User: A histidine sits on a strand amid the binding site of my target, an HTH hxlR-type domain-containing protein from unclassified Theionarchaea.

Target sequence: MPKIKRELEYRFLYTLGLKGTIRILKFLKKHGKGQYKDLLELDLIVSTLNDRVRTLIKMGLISHNITLIEKREEWYTLTKKGKKVLNLVLKLEKVIKEQ

Starting nanobody: EVQLVESGGGVVQPGGSLRLSCAASGFTDYITIMYWYRQAAGIERELIASIKYGGSTKYVDSVKGRFTISRDNSENTMYLQMNSLRAEDTGLYYCTAVELRLGGGRSRFNLYWGQGTLVTVSS

Predicted starting complex, target first:
Amino acid sequence: MPKIKRELEYRFLYTLGLKGTIRILKFLKKHGKGQYKDLLELDLIVSTLNDRVRTLIKMGLISHNITLIEKREEWYTLTKKGKKVLNLVLKLEKVIKEQ
Amino acid sequence: EVQLVESGGGVVQPGGSLRLSCAASGFTDYITIMYWYRQAAGIERELIASIKYGGSTKYVDSVKGRFTISRDNSENTMYLQMNSLRAEDTGLYYCTAVELRLGGGRSRFNLYWGQGTLVTVSS
């Protein structure tokens, strides 16, 4: 694999293009929410999954949610911003793939 | 270990304002959500406001329009701006936070509590 020089004018596009990023967003759009165990099933190495989840939270595209009562539960959802970003990515993909 | 330090409590007249702060330290990954609770003498603690890492907020009805929760993720500090204070707002105000840690194929989260800061609204 060739090494890419590290001057990136649009770092956010590079970040969105990292393995698993769009896969996680698509999963959460399709299912409404997902627990960490569901994300483990997305065919990503664990360290990659964890890095993507951290990055997606930092970018404000997904939200970590917990239950404060009775059960110890957590799940992830798309934010309003995350939904918008995913929709734009899908539109870009469609345009690029046009014949 | 996560530590939460509240400040900004005090004595104020009805109709006055106070700004509470809660600084979080000692976490590894993220403080994914933070809360303000309050407890008046002789009653249970009441959740009054929450804010997620991404800025999403919730309030109980009794403080909506008067209190504003905010956070500065770069300083890992949460604030509660309390305006139009009333006698019933008197109580001990607690900061809480949930730390999310990801590692080894596991997601772990824990809730931490500050020691509280006293707010007294007296006529």

How do the two meet?

Model: All three binder CDR loops gather around that histidine, His64, covering the target's strands and a neighbouring helix. The structures and binding effects here are all computed, not measured. Numbering runs sequentially along each chain, following no antibody scheme. Each mutant is compared with the template, the best design so far.

User: Binder Tyr53 in CDR2 rests against target Ile57 and Lys58. What does Tyr53→Leu do?

Model: This mutant is predicted to bind better and becomes the template. Leucine keeps only Ile57, while binder Ile33 gains contact with target Ile66 and binder Lys52 hydrogen-bonds to the target's His64 backbone. The benefit may lie in these indirect adjustments.

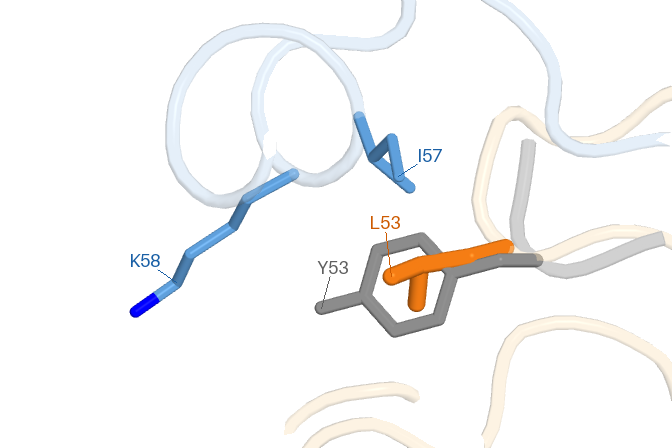
Tyr53→Leu, with the old side chain gray, the new one orange, and target Ile57 and Lys58 blue. Only one of the repeated predictions is pictured each time, with dashes for its possible hydrogen bonds; the text counts only contacts that most of the models share.

User: Lys52 also hydrogen-bonds to target Ser63 and Asn65. What about Lys52→Leu?

Model: It is predicted to bind worse. Leucine only grazes target Ser63 and His64, and its inability to form side-chain hydrogen bonds probably explains the loss.

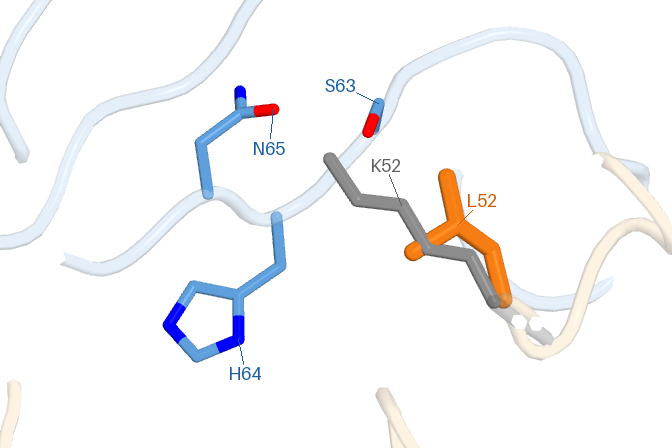
Lys52→Leu beside target Ser63, His64 and Asn65.

User: In CDR3, Leu100 lies against target His64. How does Leu100→Asp fare?

Model: Predicted binding is far worse, and no reliable bound arrangement emerges. Burying a charge in place of a hydrophobic side chain may be costly.

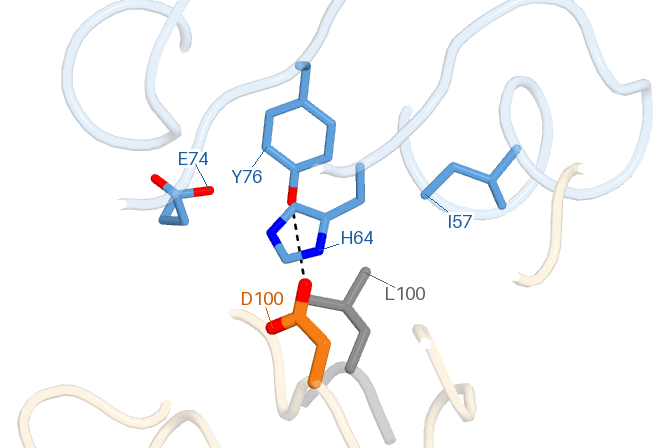
Leu100→Asp with target Ile57, His64, Glu74 and Tyr76.

User: Suppose Val98→Ser, Arg108→Ser and Leu111→Phe come together. The valine contacts target Ile66, the arginine brushes Glu74, and the leucine meets Leu68.

Model: The combination is predicted to bind worse. Ser98 hardly reaches Ile66, Ser108 makes a backbone hydrogen bond to Glu74, and Phe111 keeps Leu68. Binder Thr32 and Lys52 lose their hydrogen bonds to target His64. Poorer strand contact may be responsible, but no change is isolated.

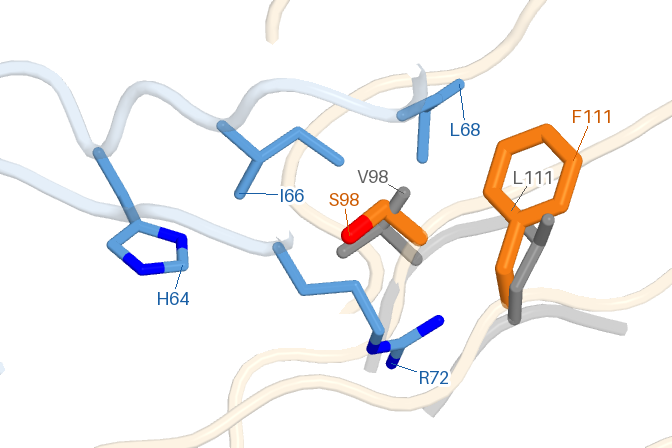
Leu111→Phe and Val98→Ser near target Ile66 and Leu68.

User: And Leu53→Tyr, Arg106→Ser and Phe109→Tyr? Leu53 touches target Ile57, Arg106 skims Tyr36, and Phe109 nestles among Ile66, Leu68, Arg72 and Glu74.

Model: This mutant is predicted to bind far worse. Positions 53 and 106 keep their contacts, and binder Tyr30 gains target Ile57, but Tyr109 loses Leu68 and binder Lys52 loses its His64 bond. The hydroxyl at 109 may fit poorly, though the other changes could contribute.

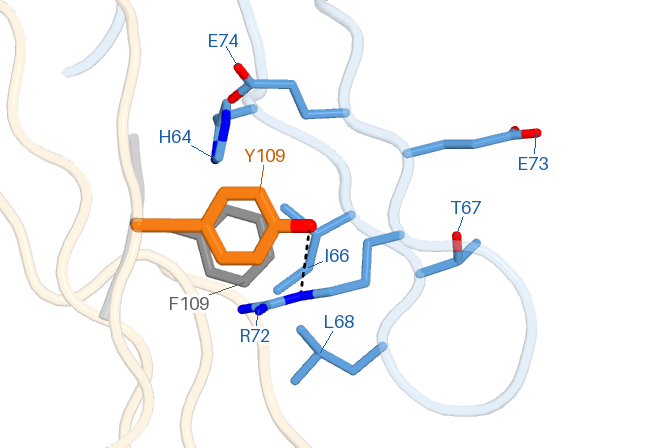
Phe109→Tyr among target Ile66, Leu68, Arg72 and Glu74.

User: Thr32 in CDR1 both touches and hydrogen-bonds to target His64. What happens with Thr32→Gln?

Model: Far worse binding is predicted, with no trustworthy placement of the binder. Glutamine may be too long for a spot that suits compact, branched threonine.

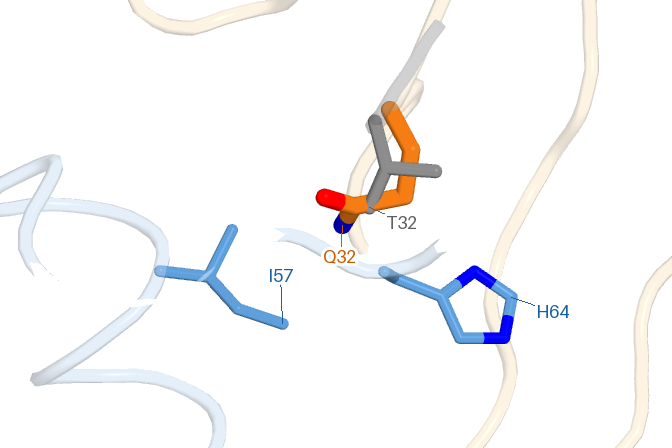
Thr32→Gln beside target Ile57 and His64.

User: What does Lys52→Asn do, given the lysine's bonds to target Ser63, His64 and Asn65?

Model: It is predicted to bind worse. Asparagine makes only faint contact with Ser63. Taken with the leucine mutant, this suggests the position needs reach as well as hydrogen-bond donors.

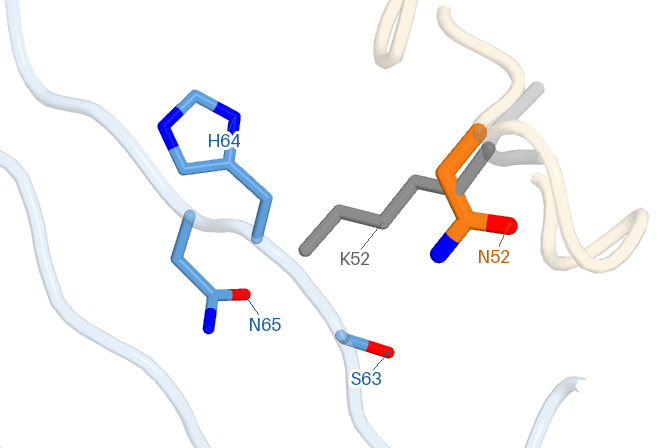
Lys52→Asn with target Ser63, His64 and Asn65.

User: Binder Leu102 sits among target Tyr36, Asn50, Val53 and Arg54, its backbone hydrogen-bonded to Arg54. What about Leu102→Ser?

Model: The mutant is predicted to bind far worse, and its position on the target is uncertain. Small, polar serine presumably cannot fill the space between these helix residues.

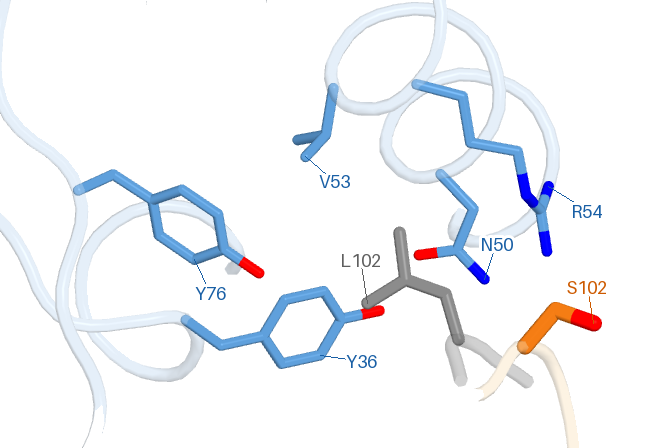
Leu102→Ser, laid onto the template's pose, with target Tyr36, Asn50, Val53 and Arg54.

User: Binder Gly54 just brushes target Gly60. How does Gly54→Glu fare?

Model: Predicted binding is better, so Glu54 joins Leu53 in the template. Glutamate lies against target Gly60, Ser63 and Thr79 and hydrogen-bonds to Ser63, apparently using a polar surface beyond glycine's reach.

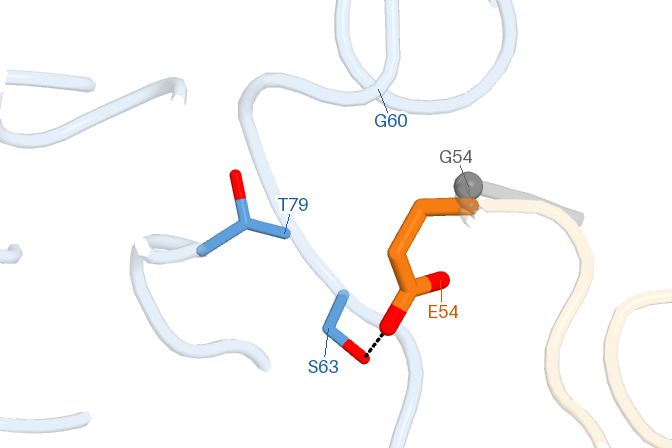
Gly54→Glu beside target Gly60, Ser63 and Thr79.

User: Leu53 still contacts target Ile57. What does Leu53→Tyr do alone on this template?

Model: It is predicted to bind about as well, so leucine stays. Tyrosine adds target Lys58, while binder Lys52 loses its bond to the His64 backbone. These effects may cancel, and leucine's earlier advantage seems to depend on its surroundings.

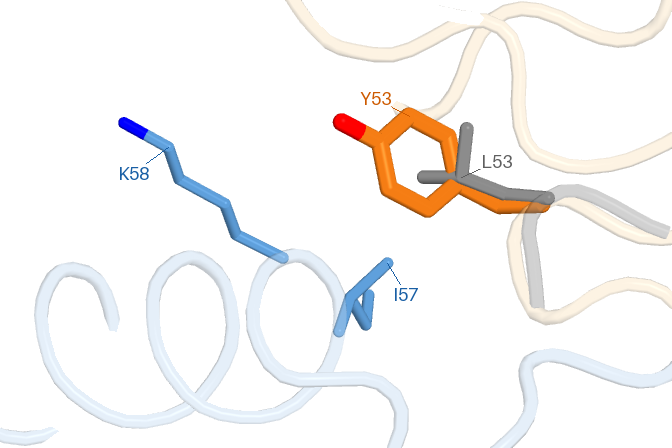
Leu53→Tyr with target Ile57 and Lys58.

User: And Glu54→Asp, where the glutamate spans target Gly60, Ser63 and Thr79?

Model: That mutant is predicted to bind worse. Aspartate keeps the Ser63 hydrogen bond and Thr79 contact but no longer lies against Gly60 or Ser63, and binder Lys52 loses its His64 bond. With the charge unchanged, length probably matters.

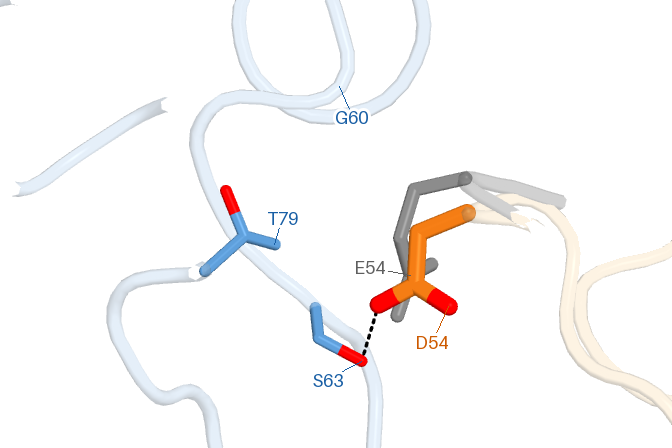
Glu54→Asp near target Gly60, Ser63 and Thr79.

User: Binder Asn110 only skims target Arg72. What about Asn110→Asp?

Model: Predicted binding is essentially unchanged, and the template stands. Aspartate also just skims Arg72, forming no salt bridge despite the opposite charges.

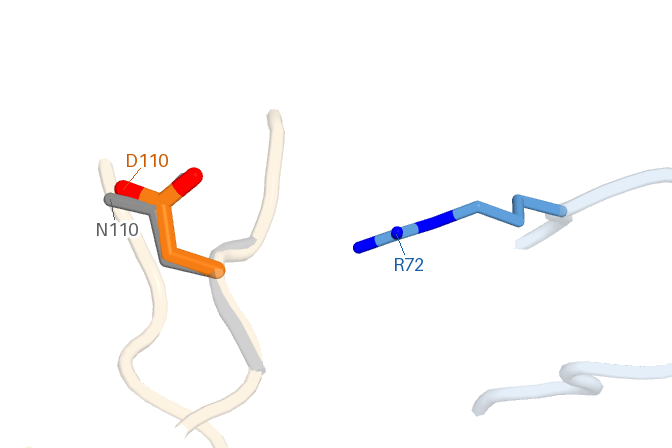
Asn110→Asp beside target Arg72.

User: Consider Leu100→Val, Gly105→Trp and Arg108→Asn. Leu100 contacts target His64, Gly105 grazes Tyr36, Leu40 and Val46, and the Arg108 backbone bonds to Glu74.

Model: This mutant is predicted to bind far worse. Trp105 rests on Val46, but Val100 scarcely reaches His64 and Asn108 has no stable contact. Binder Tyr30 trades target Arg54 and Lys58 for Ile57 and Tyr76, and binder Lys52 loses its Ser63 bond. The interface seems to shift, though no single change can be blamed.

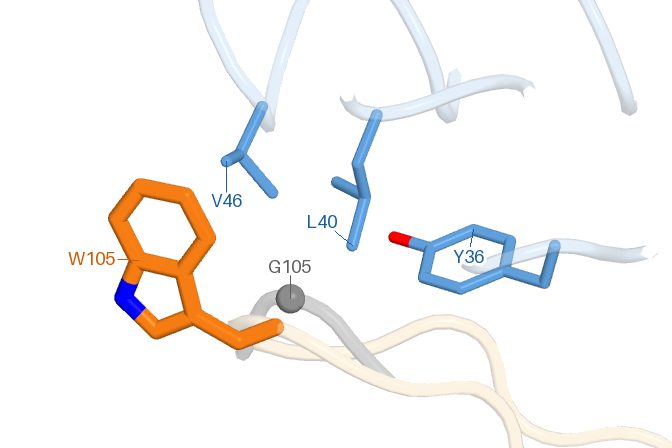
Gly105→Trp with target Tyr36, Leu40 and Val46.

User: What about Tyr30→Leu, Leu53→Tyr and Arg108→Ser? Tyr30 lies along target Arg54 and Lys58, Leu53 touches Ile57, and Arg108 has its backbone bond to Glu74.

Model: The mutant is predicted to bind better, and all three changes enter the template. Leu30 keeps both contacts and adds Ile57, Tyr53 adds Lys58, and Ser108 retains the backbone bond, though binder Ser107 loses a hydrogen bond to target Tyr76. Since Tyr53 alone is neutral, a snugger fit of Leu30 against the helix is plausible but unproven.

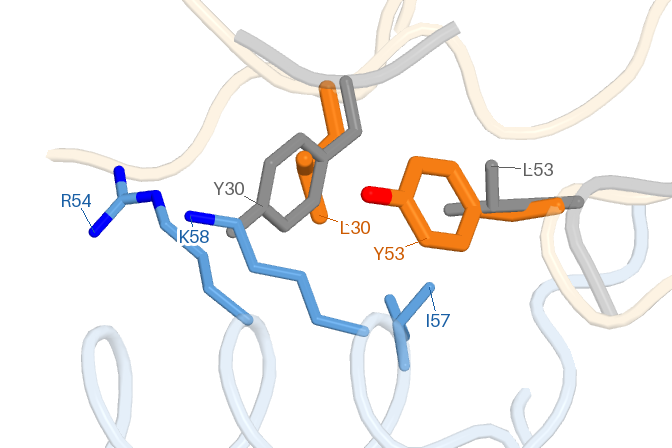
Tyr30→Leu and Leu53→Tyr against target Arg54, Ile57 and Lys58.

User: With Leu30 and Tyr53 on that helix and Leu111 on target Leu68, what follows from Leu30→Phe, Tyr53→Ile and Leu111→Glu?

Model: Worse binding is predicted. Phe30 keeps the helix contacts, but Ile53 only grazes Ile57 and Glu111 hardly meets Leu68. Binder Thr32, Glu54 and Ser108 lose their respective links to target Ile57, Gly60 and Glu74. Reduced hydrophobic packing may explain the combined effect.

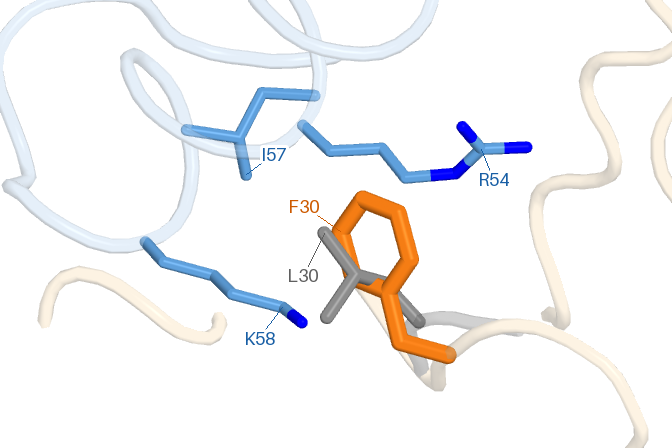
Leu30→Phe beside target Arg54, Ile57 and Lys58.

User: Thr32 now touches target Ile57 as well as bonding to His64. How does Thr32→Asn fare?

Model: It is predicted to bind far worse. Asparagine hydrogen-bonds to both the side chain and backbone of His64 but gives up Ile57, while binder Leu30 loses target Arg54 and Ser108 loses its Glu74 bond. Extra hydrogen bonding apparently cannot replace threonine's shape and methyl group.

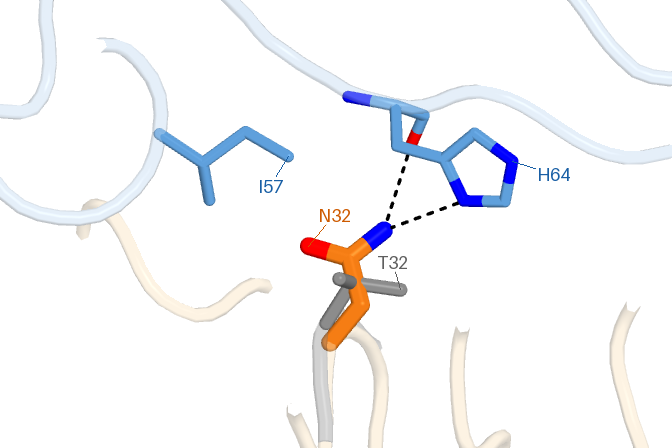
Thr32→Asn with target Ile57 and His64.

User: Binder Arg106 lightly brushes target Tyr36. What does Arg106→Met do?

Model: The prediction is about the same, so arginine stays. Methionine's contact is equally faint, suggesting this side chain contributes little.

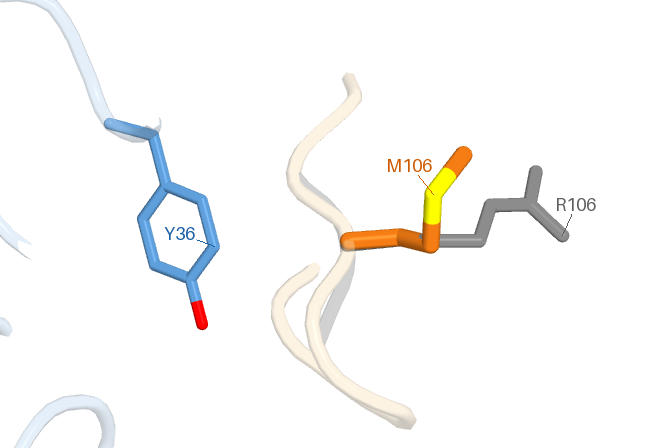
Arg106→Met near target Tyr36.

User: And Thr32→Tyr, Phe109→Tyr and Leu111→Phe? Thr32 meets target Ile57 and His64, Phe109 meets Ile66, Leu68, Arg72 and Glu74, and Leu111 meets Leu68.

Model: This combination is predicted to bind far worse. Both tyrosines settle on His64 and Ile66, with Tyr109 hydrogen-bonding to His64 and leaving its other partners. Phe111 keeps Leu68, but binder Ile33 and Val98 lose Ile66, and Leu30 loses target Arg54. Crowding is a likely cause, though the changes cannot be separated.

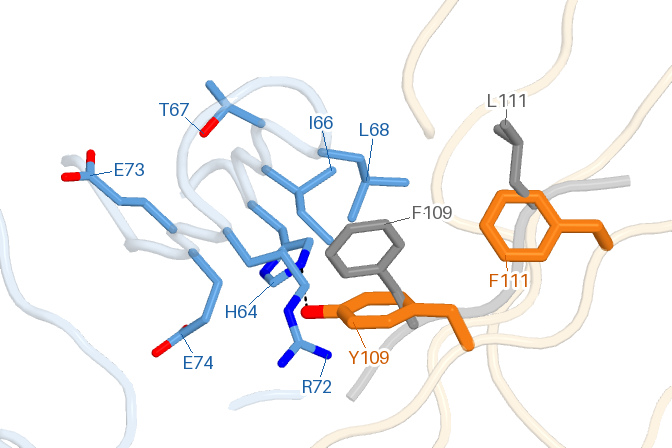
Phe109→Tyr and Leu111→Phe among target His64, Ile66, Leu68 and Arg72.

User: What about Lys58→Asn, Arg106→Ser and Asn110→Asp? The binder's own Lys58 has no lasting target contact, and the others graze target Tyr36 and Arg72.

Model: The mutant is predicted to bind much like the template, which is kept. Contacts remain absent or faint, probably because these positions are peripheral.

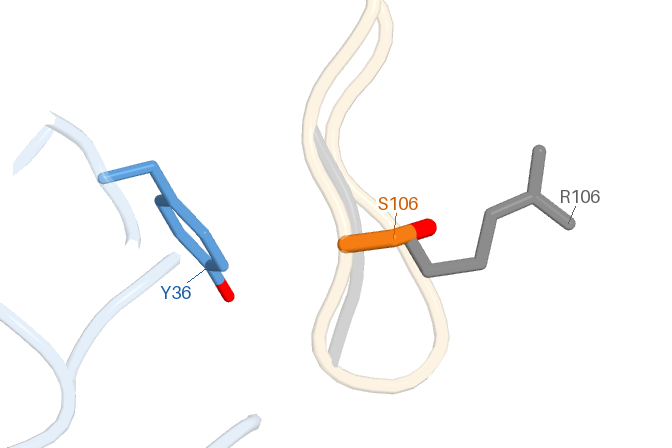
Arg106→Ser beside target Tyr36.

User: Which design comes out best overall?

Model: The current template, which differs from the start by Tyr30→Leu, Gly54→Glu and Arg108→Ser and is predicted to bind far better than it.

Its sequence: EVQLVESGGGVVQPGGSLRLSCAASGFTDLITIMYWYRQAAGIERELIASIKYEGSTKYVDSVKGRFTISRDNSENTMYLQMNSLRAEDTGLYYCTAVELRLGGGRSSFNLYWGQGTLVTVSS

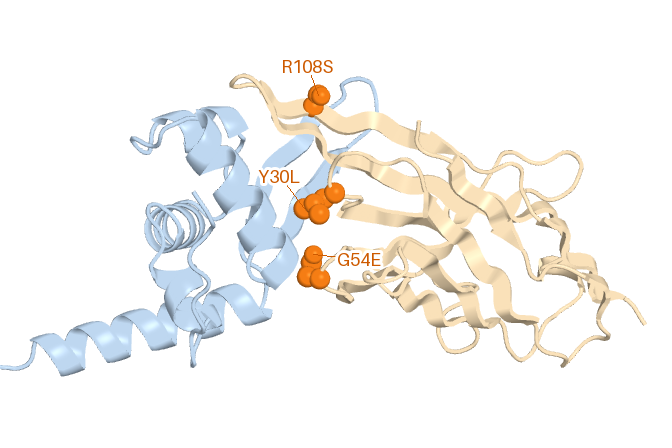
The whole final complex, target pale blue and binder pale orange, with side chains that differ from the start as orange spheres.

User: What does this target want from a binder?

Model: Around target His64, the predictions favor compact Thr32 and hydrophobic Leu100, with Leu102 filling the space beside target Tyr36 and Val53. They favor long polar side chains in CDR2: Lys52 for the strand from Ser63 to Asn65, and Glu54 for Gly60, Ser63 and Thr79.

On the target helix, binder Leu30 and Tyr53 cover Ile57 and Lys58, while the untested Asp29 forms a salt bridge with Arg54. Hydrophobic Val98, Phe109 and Leu111 appear to suit the target's Ile66 and Leu68 patch, though that evidence comes only from combined changes. Binder positions 58, 106 and 110 tolerate the substitutions tried.

The predictions argue against larger residues at binder position 32, shorter ones at 52 or 54, and small polar or charged replacements for Leu100 and Leu102.